Client: My target is L-rhamnose mutarotase from an Acidobacteriota bacterium, possibly just one domain of it.

Target sequence: MSSSSNTTRHVMTLDLKADPRGIAAYRRHHGRIFPEVRDSLLRVGVLRMDIYQLERRLVMVMDTKEGFDLERSFAAHVASHPRCAEWEALMKTFQRAPPGARPGQLWTPMESIFRLEPRSSRAPRTRGRRSRPRRVR

Starting nanobody: EVQLVESGGGVVQPGGSLRLSCAASGFTFSITFMSWVRQAPGKGPEWVSWILIKTGLTFYADSVKGRFTISRDNSKNTLYLQMNSLRPEDTALYYCATDHFMFGPFESSSQGTLVTVSS

The predicted pose of the binder on its target:
């Protein structure tokens, strides 16, 4: 039984500073994140987080449980352990506002402009009592 | 609406001290993450310090660690930055912001307070 219908997807974008050594370091850090960060993200309701990169541009796709609130849940995450606050401070040193963001804004939510859903599986169930062995009038 | 008003800036000699204040209103102060940010002439914004208001957890940029102390008074909805051992490179416009973690420090009404360190 799947419970995927009770999750929320967040898509956000961010740029990295134009610094090849910094970009390489950013990638290395994400190859082994602090265990406290991983555990805390899962605890506050992050189900899946993927970060994709093209040159300096990043895209995060994150799935969360229902009831997850970006500001409130991430506040709890950062407050849960000093290493979580340390991670955030470290990440900020590599990051730059993406185009269209407010000054100083980092990870910026993107709008969904199209979604293709598979057709729902519907069994036509016209329930008549036609299983009688004989015709009725 | 969020409103932030900074004060306490001024001109000070190298080695001196200043205390900045940030009066906040228009949001739930106790669950907010707050930052001090500075912008030197001709440069982009530089994060200085964080505090998680609820727990008092703090973090500092390496350039100010050991010299600056962020604090708050929850009964007054006020954030502070105690700056000691000031250097000419600390000269900047200082402002406070609500910090949205991965979303960055920002909020609309901040005008900042100028700190000038010169002999």
């Amino acid at each position: 039984m799947s419970s995927s219908s009770n999750t929320t997807r967040h898509v956000m974008t961010l740029d990295l500073k134009a610094d090849p050594r910094g970009i390489a370091a950013y990638r290395r850090h994400h190859g082994r994140i602090f265990p406290e960060v991983r555990d805390s993200l899962l605890r506050v309701g992050v189900l899946r987080m993927d970060i994709y990169q093209l040159e300096r541009r990043l895209v995060m796709v994150m799935d969360t449980k229902e009831g997850f609130d970006l500001e409130r849940s991430f506040a709890a995450h950062v407050a849960s352990h000093p290493r979580c606050a340390e991670w955030e401070a470290l990440m900020k040193t590599f990051q730059r506002a993406p185009p269209g963001a407010r000054p100083g804004q980092l990870w910026t939510p993107m709008e969904s402009i199209f979604r293709l859903e598979p057709r729902s599986s519907r069994a036509p169930r016209t329930r008549g009592r036609r299983s009688r062995p004989r015709r009725v009038r | 609406e969020v409103q932030l008003v900074e004060s306490g800036g001024g001109v000070v000699q190298p080695g001196g001290s200043l205390r900045l204040s940030c009066a906040a209103s228009g949001f739930t102060f106790s669950i907010t993450f707050m930052s001090w940010v500075r912008q030197a002439p001709g440069k982009g914004p530089e994060w200085v310090s964080w505090i998680l208001i609820k727990t008092g957890l703090t973090f500092y940029a390496d350039s100010v660690k050991g010299r600056f102390t962020i604090s708050r008074d929850n009964s007054k909805n006020t954030l502070y930055l105690q700056m000691n051992s000031l250097r000419p490179e600390d000269t900047a416009l200082y402002y406070c912001a609500t910090d949205h973690f991965m979303f960055g420090p920002f909020e609309s009404s901040s005008q900042g307070t100028l700190v000038t360190v010169s002999s």

What is the site like?

Consultant: It is mostly helical surface, with a neighboring loop and a little strand. Every structure and binding outcome here is a computer prediction, not a measurement. Numbering runs sequentially along each chain, without an antibody scheme, and mutations are always in the binder.

Client: Real talk, is F103V bad news for binding?

Consultant: Yes, predicted binding suffers. This shrinks an aromatic residue in CDR3, the third binding loop. Neither version has a reliable placement on the target, so contacts cannot explain it. The starting design remains the current lead.

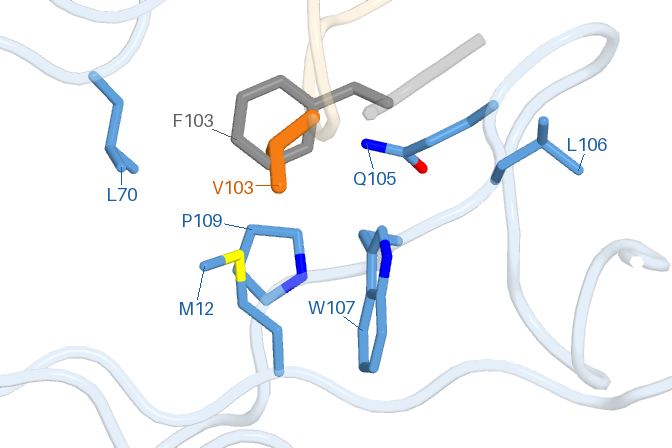
F103V near target M12, L70 and W107, with the old side chain gray, the new one orange and target residues blue. In every panel, a dashed line is a polar contact in that particular model; some don't hold up in repeat predictions, and the text doesn't count them.

Client: What consequence does F33Y/G104E have for binding?

Consultant: Modelled binding becomes weaker, so neither is kept. The mutant adds a hydroxyl in CDR1 and replaces a flexible CDR3 glycine with an acid. With the placement still uncertain, I can't blame either one.

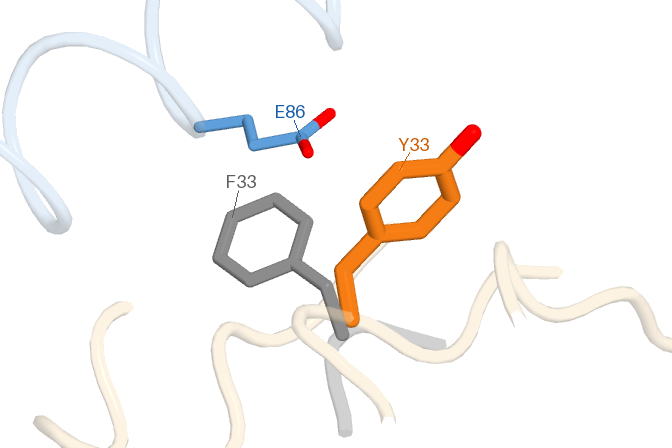
F33Y near target E86, with the old binder laid onto the new pose.

Client: Would F101G/P105V bind less well than the current lead?

Consultant: No, it is predicted to bind better, and it becomes the current lead. A credible pose now appears: binder G101 grazes target V78, E88 and K92, while binder V105 rests against target Q105. Shedding a bulky ring and a rigid proline may let CDR3 settle in, though their effects can't be separated.

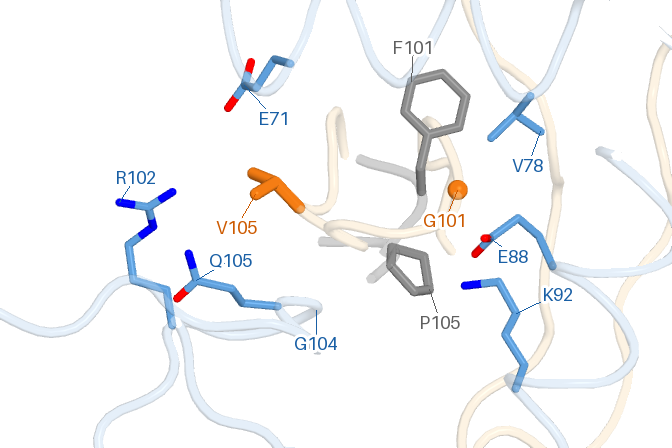
F101G/P105V with target V78, E88, K92 and Q105.

Client: Is F33I/F59L bad news?

Consultant: Yes, predicted binding suffers badly, and the mutant is dropped. Binder F33 lies against target E88, A89 and K92, and binder F59, beside CDR2, against A89. With smaller aliphatic replacements, the pose becomes uncertain, suggesting that this helix needs at least one of those broad rings.

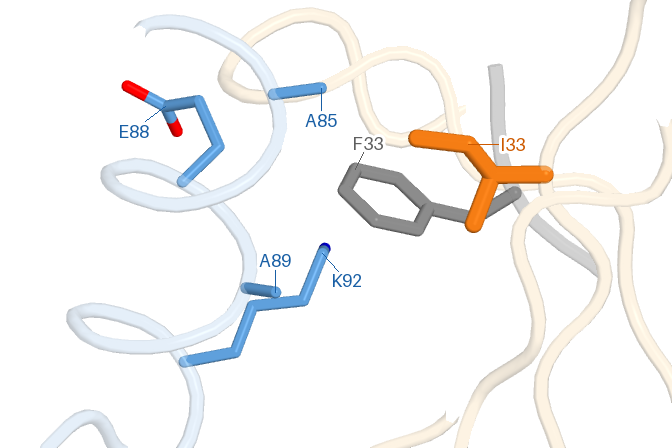
F33I laid onto the earlier pose, near target E88, A89 and K92.

Client: What does T32V do to binding?

Consultant: Essentially nothing in the prediction, so T32 stays. Valine keeps this CDR1 position's contact with target V78 and adds A75, while binder V105 picks up target G104. Extra contacts need not bring a gain.

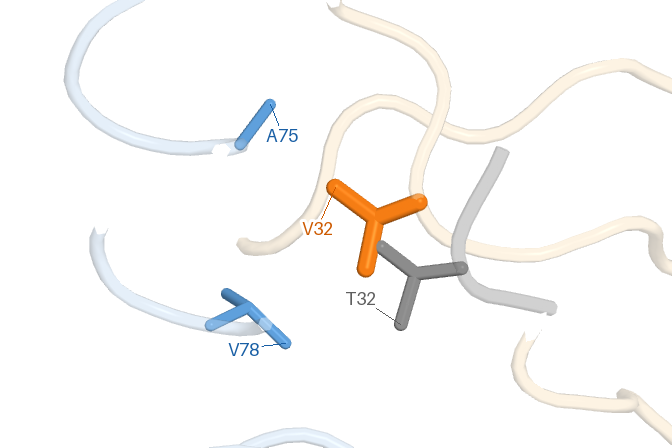
T32V beside target A75 and V78.

Client: Would F106W bind less well?

Consultant: No, it is expected to bind about as well, and the current lead stands. Binder F106 in CDR3 touches target G104, whereas tryptophan finds no lasting partner. Binder W50, L52 and M102 also lose contacts, apparently at little cost.

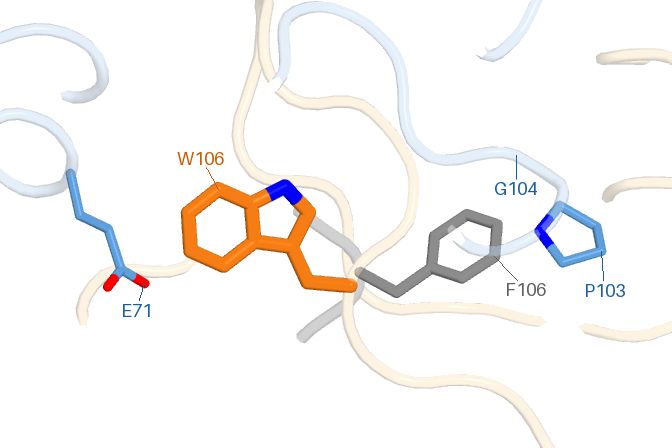
F106W near target E71, P103 and G104.

Client: Real talk, is F106K bad news?

Consultant: No, very good news: predicted binding rises sharply, making this the current lead. Lysine trades the ring's contact with target G104 for a salt bridge to target E71. Binder S30 also hydrogen-bonds to E71, and binder F29 reaches target R72. Charge pairing, which neither aromatic offers, plausibly outweighs some packing lost by binder M102 and F103.

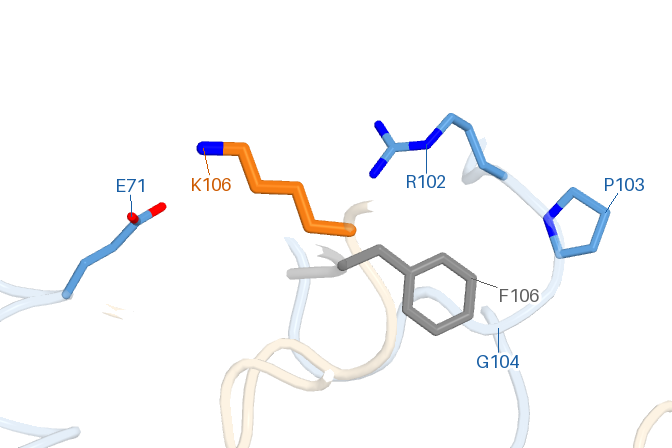
F106K with target E71, R102, P103 and G104.

Client: What consequence does L52I/G101N have?

Consultant: Computed binding becomes much weaker, so both are discarded. Binder L52 in CDR2 only brushes target V78 and A85, while the backbone of binder G101 hydrogen-bonds to target K92. The mutant has no dependable pose. Position 101 may lack room for a side chain, but L52I could also contribute.

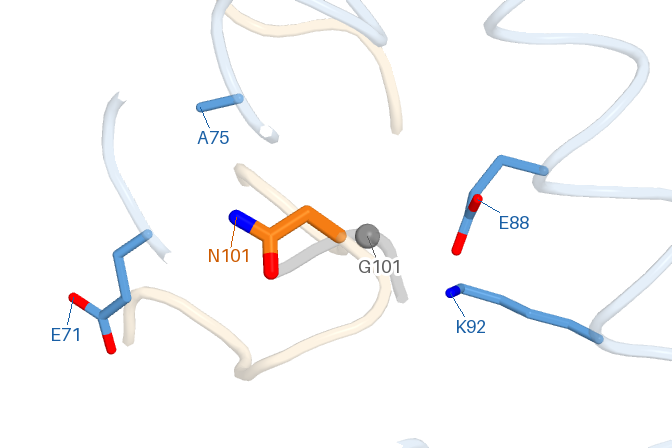
G101N near target E71, A75, E88 and K92.

Client: Would F103H bind less well than the current lead?

Consultant: Yes, far less well by prediction, so F103 stays. Histidine preserves the backbone hydrogen bond with target L106 and the contact with L70, but no longer touches E71. Binder K54 loses target A79, although binder K106 gains packing against E71. A smaller, more polar ring probably suits this largely hydrophobic patch poorly.

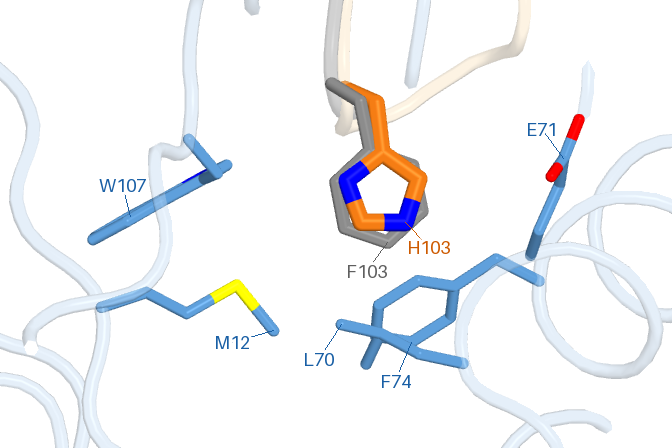
F103H among target M12, L70, E71, F74 and W107.

Client: Is F33K bad news for binding?

Consultant: Yes, predicted binding falls steeply, and F33 is retained. Its ring spans target V78, A85, E88 and K92, and with lysine the binder has no convincing placement. Even with an acid nearby, a flexible charged chain seems a poor substitute for that flat nonpolar face.

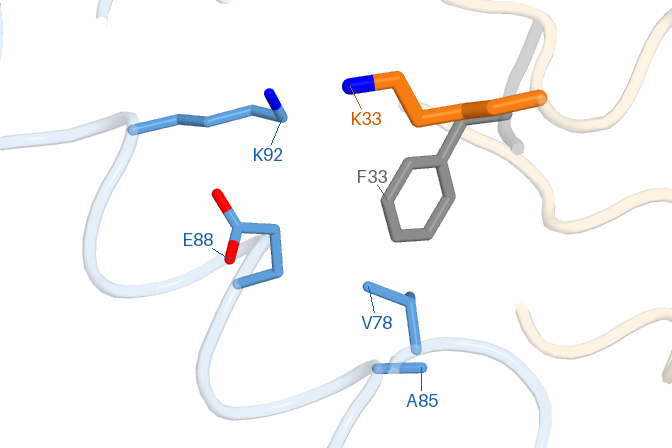
F33K laid onto the earlier pose, near target V78, A85, E88 and K92.

Client: How does H100L/M102P affect binding?

Consultant: Modelled binding becomes stronger, and this is now the current lead. In CDR3, H100 has no stable partner, whereas L100 leans on target E71. Binder P102 keeps the backbone hydrogen bond with target W107 and sits against F74 and E88, giving up methionine's packing on M12 and W107 and its hydrogen bond to E88. Binder F33, W47 and W50 gain helix contacts as F29 and S30 lose theirs. The interface shifts, and neither mutation can take sole credit.

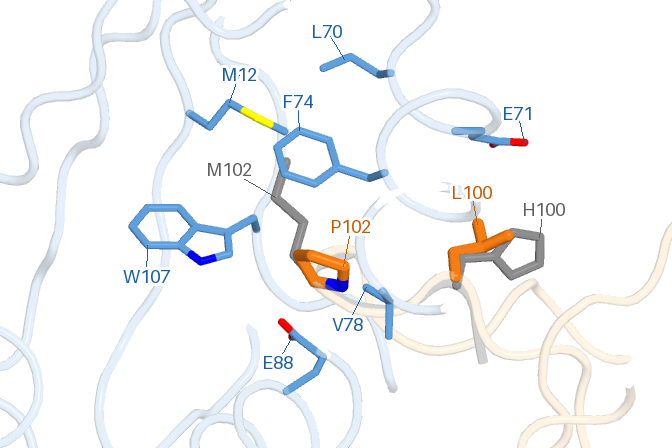
H100L/M102P with target E71, F74, E88 and W107.

Client: Would V105P/K106F bind less well?

Consultant: Yes, it is predicted to bind far less well, so these starting residues are not restored. Binder V105 makes backbone hydrogen bonds to target R102 and G104, while proline merely skims R102 and Q105. Proline's rigidity and missing amide hydrogen could explain that. Binder K106 no longer bridges to target E71 in the current lead and, like phenylalanine, hardly reaches R102, so its share is unclear.

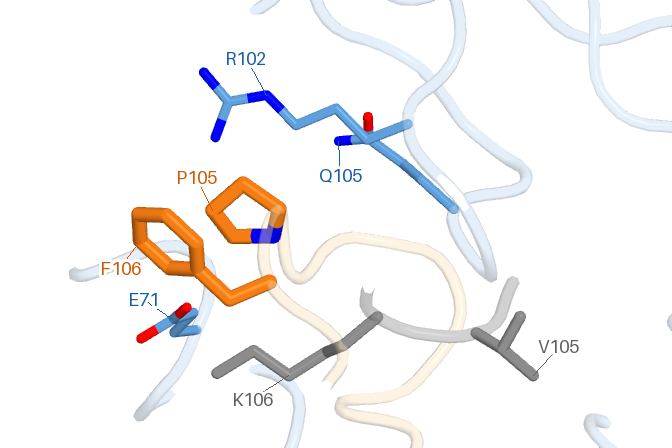
V105P/K106F near target E71, R102 and Q105, with the old binder laid onto the new pose.

Client: Real talk, is F29I/I53V bad news?

Consultant: No, good news: predicted binding rises, and both carry forward. Neither position, in CDR1 and CDR2 respectively, holds a target contact before or after. Binder L52 moves from target A79 to A85, so the effect may be indirect, through loop shape.

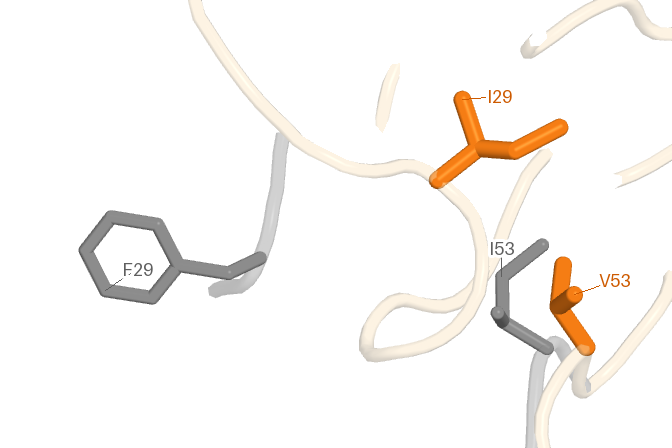
F29I/I53V, with the old binder laid onto the new pose and no target residue close enough to draw.

Client: What consequence does I31D have?

Consultant: Computed binding becomes stronger, so D31 joins the current lead. This CDR1 position goes from hydrophobic to acidic without steadily touching the target either way. The contacts don't explain the gain.

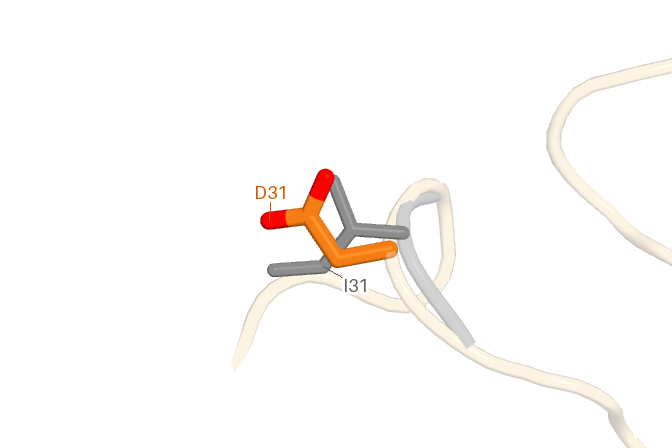
I31D, with no target residue close enough to draw.

Client: Would F33L/E107P bind less well than the current lead?

Consultant: Yes, much less well in the model, so it is set aside. Binder F33 covers target A75, V78 and A79, while leucine scarcely reaches V78. Binder position 107 in CDR3 touches target R102 either way. Other contacts shuffle, with binder P45 losing target P103 and binder W47 losing target T93. Losing the ring is a likely cause, though proline may also strain CDR3.

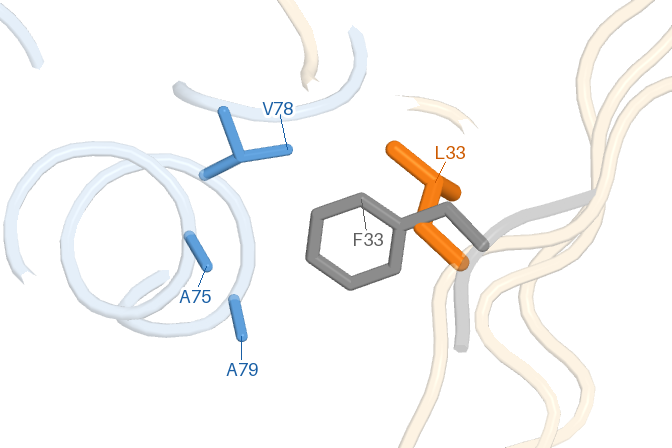
F33L beside target A75, V78 and A79.

Client: Is P102M bad news?

Consultant: No, it's neutral news: predicted binding is about the same, and P102 stays. Methionine adds packing against target M12, M60 and W107 and a backbone hydrogen bond to E88. Both residues touch target F74 and pair with the W107 backbone, which may be what matters. This also hints that H100L drove the earlier joint gain.

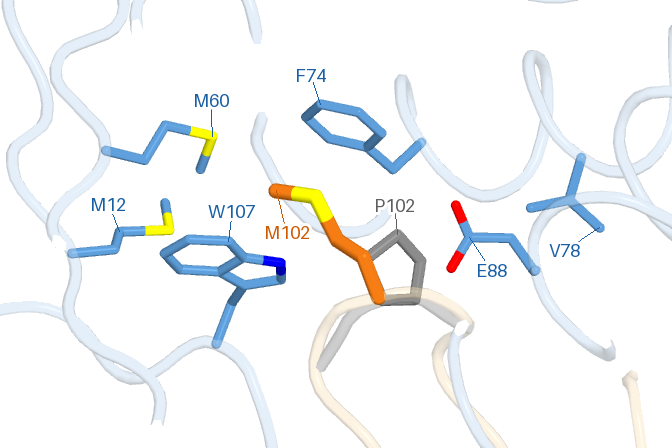
P102M among target M12, M60, F74, E88 and W107.

Client: Which design comes out best overall?

Consultant: The one carrying F29I/I31D/I53V/H100L/F101G/M102P/P105V/F106K. It is predicted to bind far better than the start, with a confidently modelled interface.

Its sequence: EVQLVESGGGVVQPGGSLRLSCAASGFTISDTFMSWVRQAPGKGPEWVSWILVKTGLTFYADSVKGRFTISRDNSKNTLYLQMNSLRPEDTALYYCATDLGPFGVKESSSQGTLVTVSS

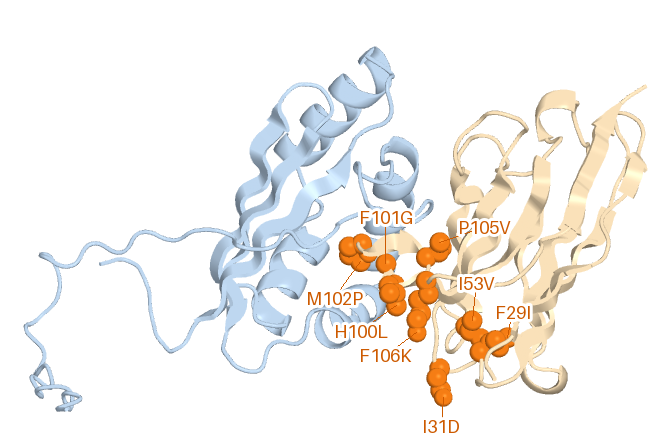
The final complex, with the target pale blue, the binder pale orange and side chains that differ from the start as orange spheres.

Client: So what does this target want from a binder?

Consultant: The predictions favor aromatic faces over its helices: binder F33 on target A75, V78 and A79, with binder W47, W50 and F59 along the helix spanning target A85 to T93. Binder D99 adds a salt bridge to target K92.

They also favor a CDR3 that hydrogen-bonds through its backbone, pairing binder G101, P102, F103 and V105 with target K92, W107, L106 and G104, respectively. In the binder, that goes with leucine at 100, glycine at 101, proline or methionine at 102, phenylalanine at 103 and valine at 105. Lysine is preferred at 106, although its salt bridge does not persist, and I29, D31 and V53 are favored without direct contact.

The predictions argue against replacing binder F33 or F103, since every mutant doing so fares worse. More tentatively, because the evidence comes from paired mutations, they argue against bulk at 101 and proline at 105.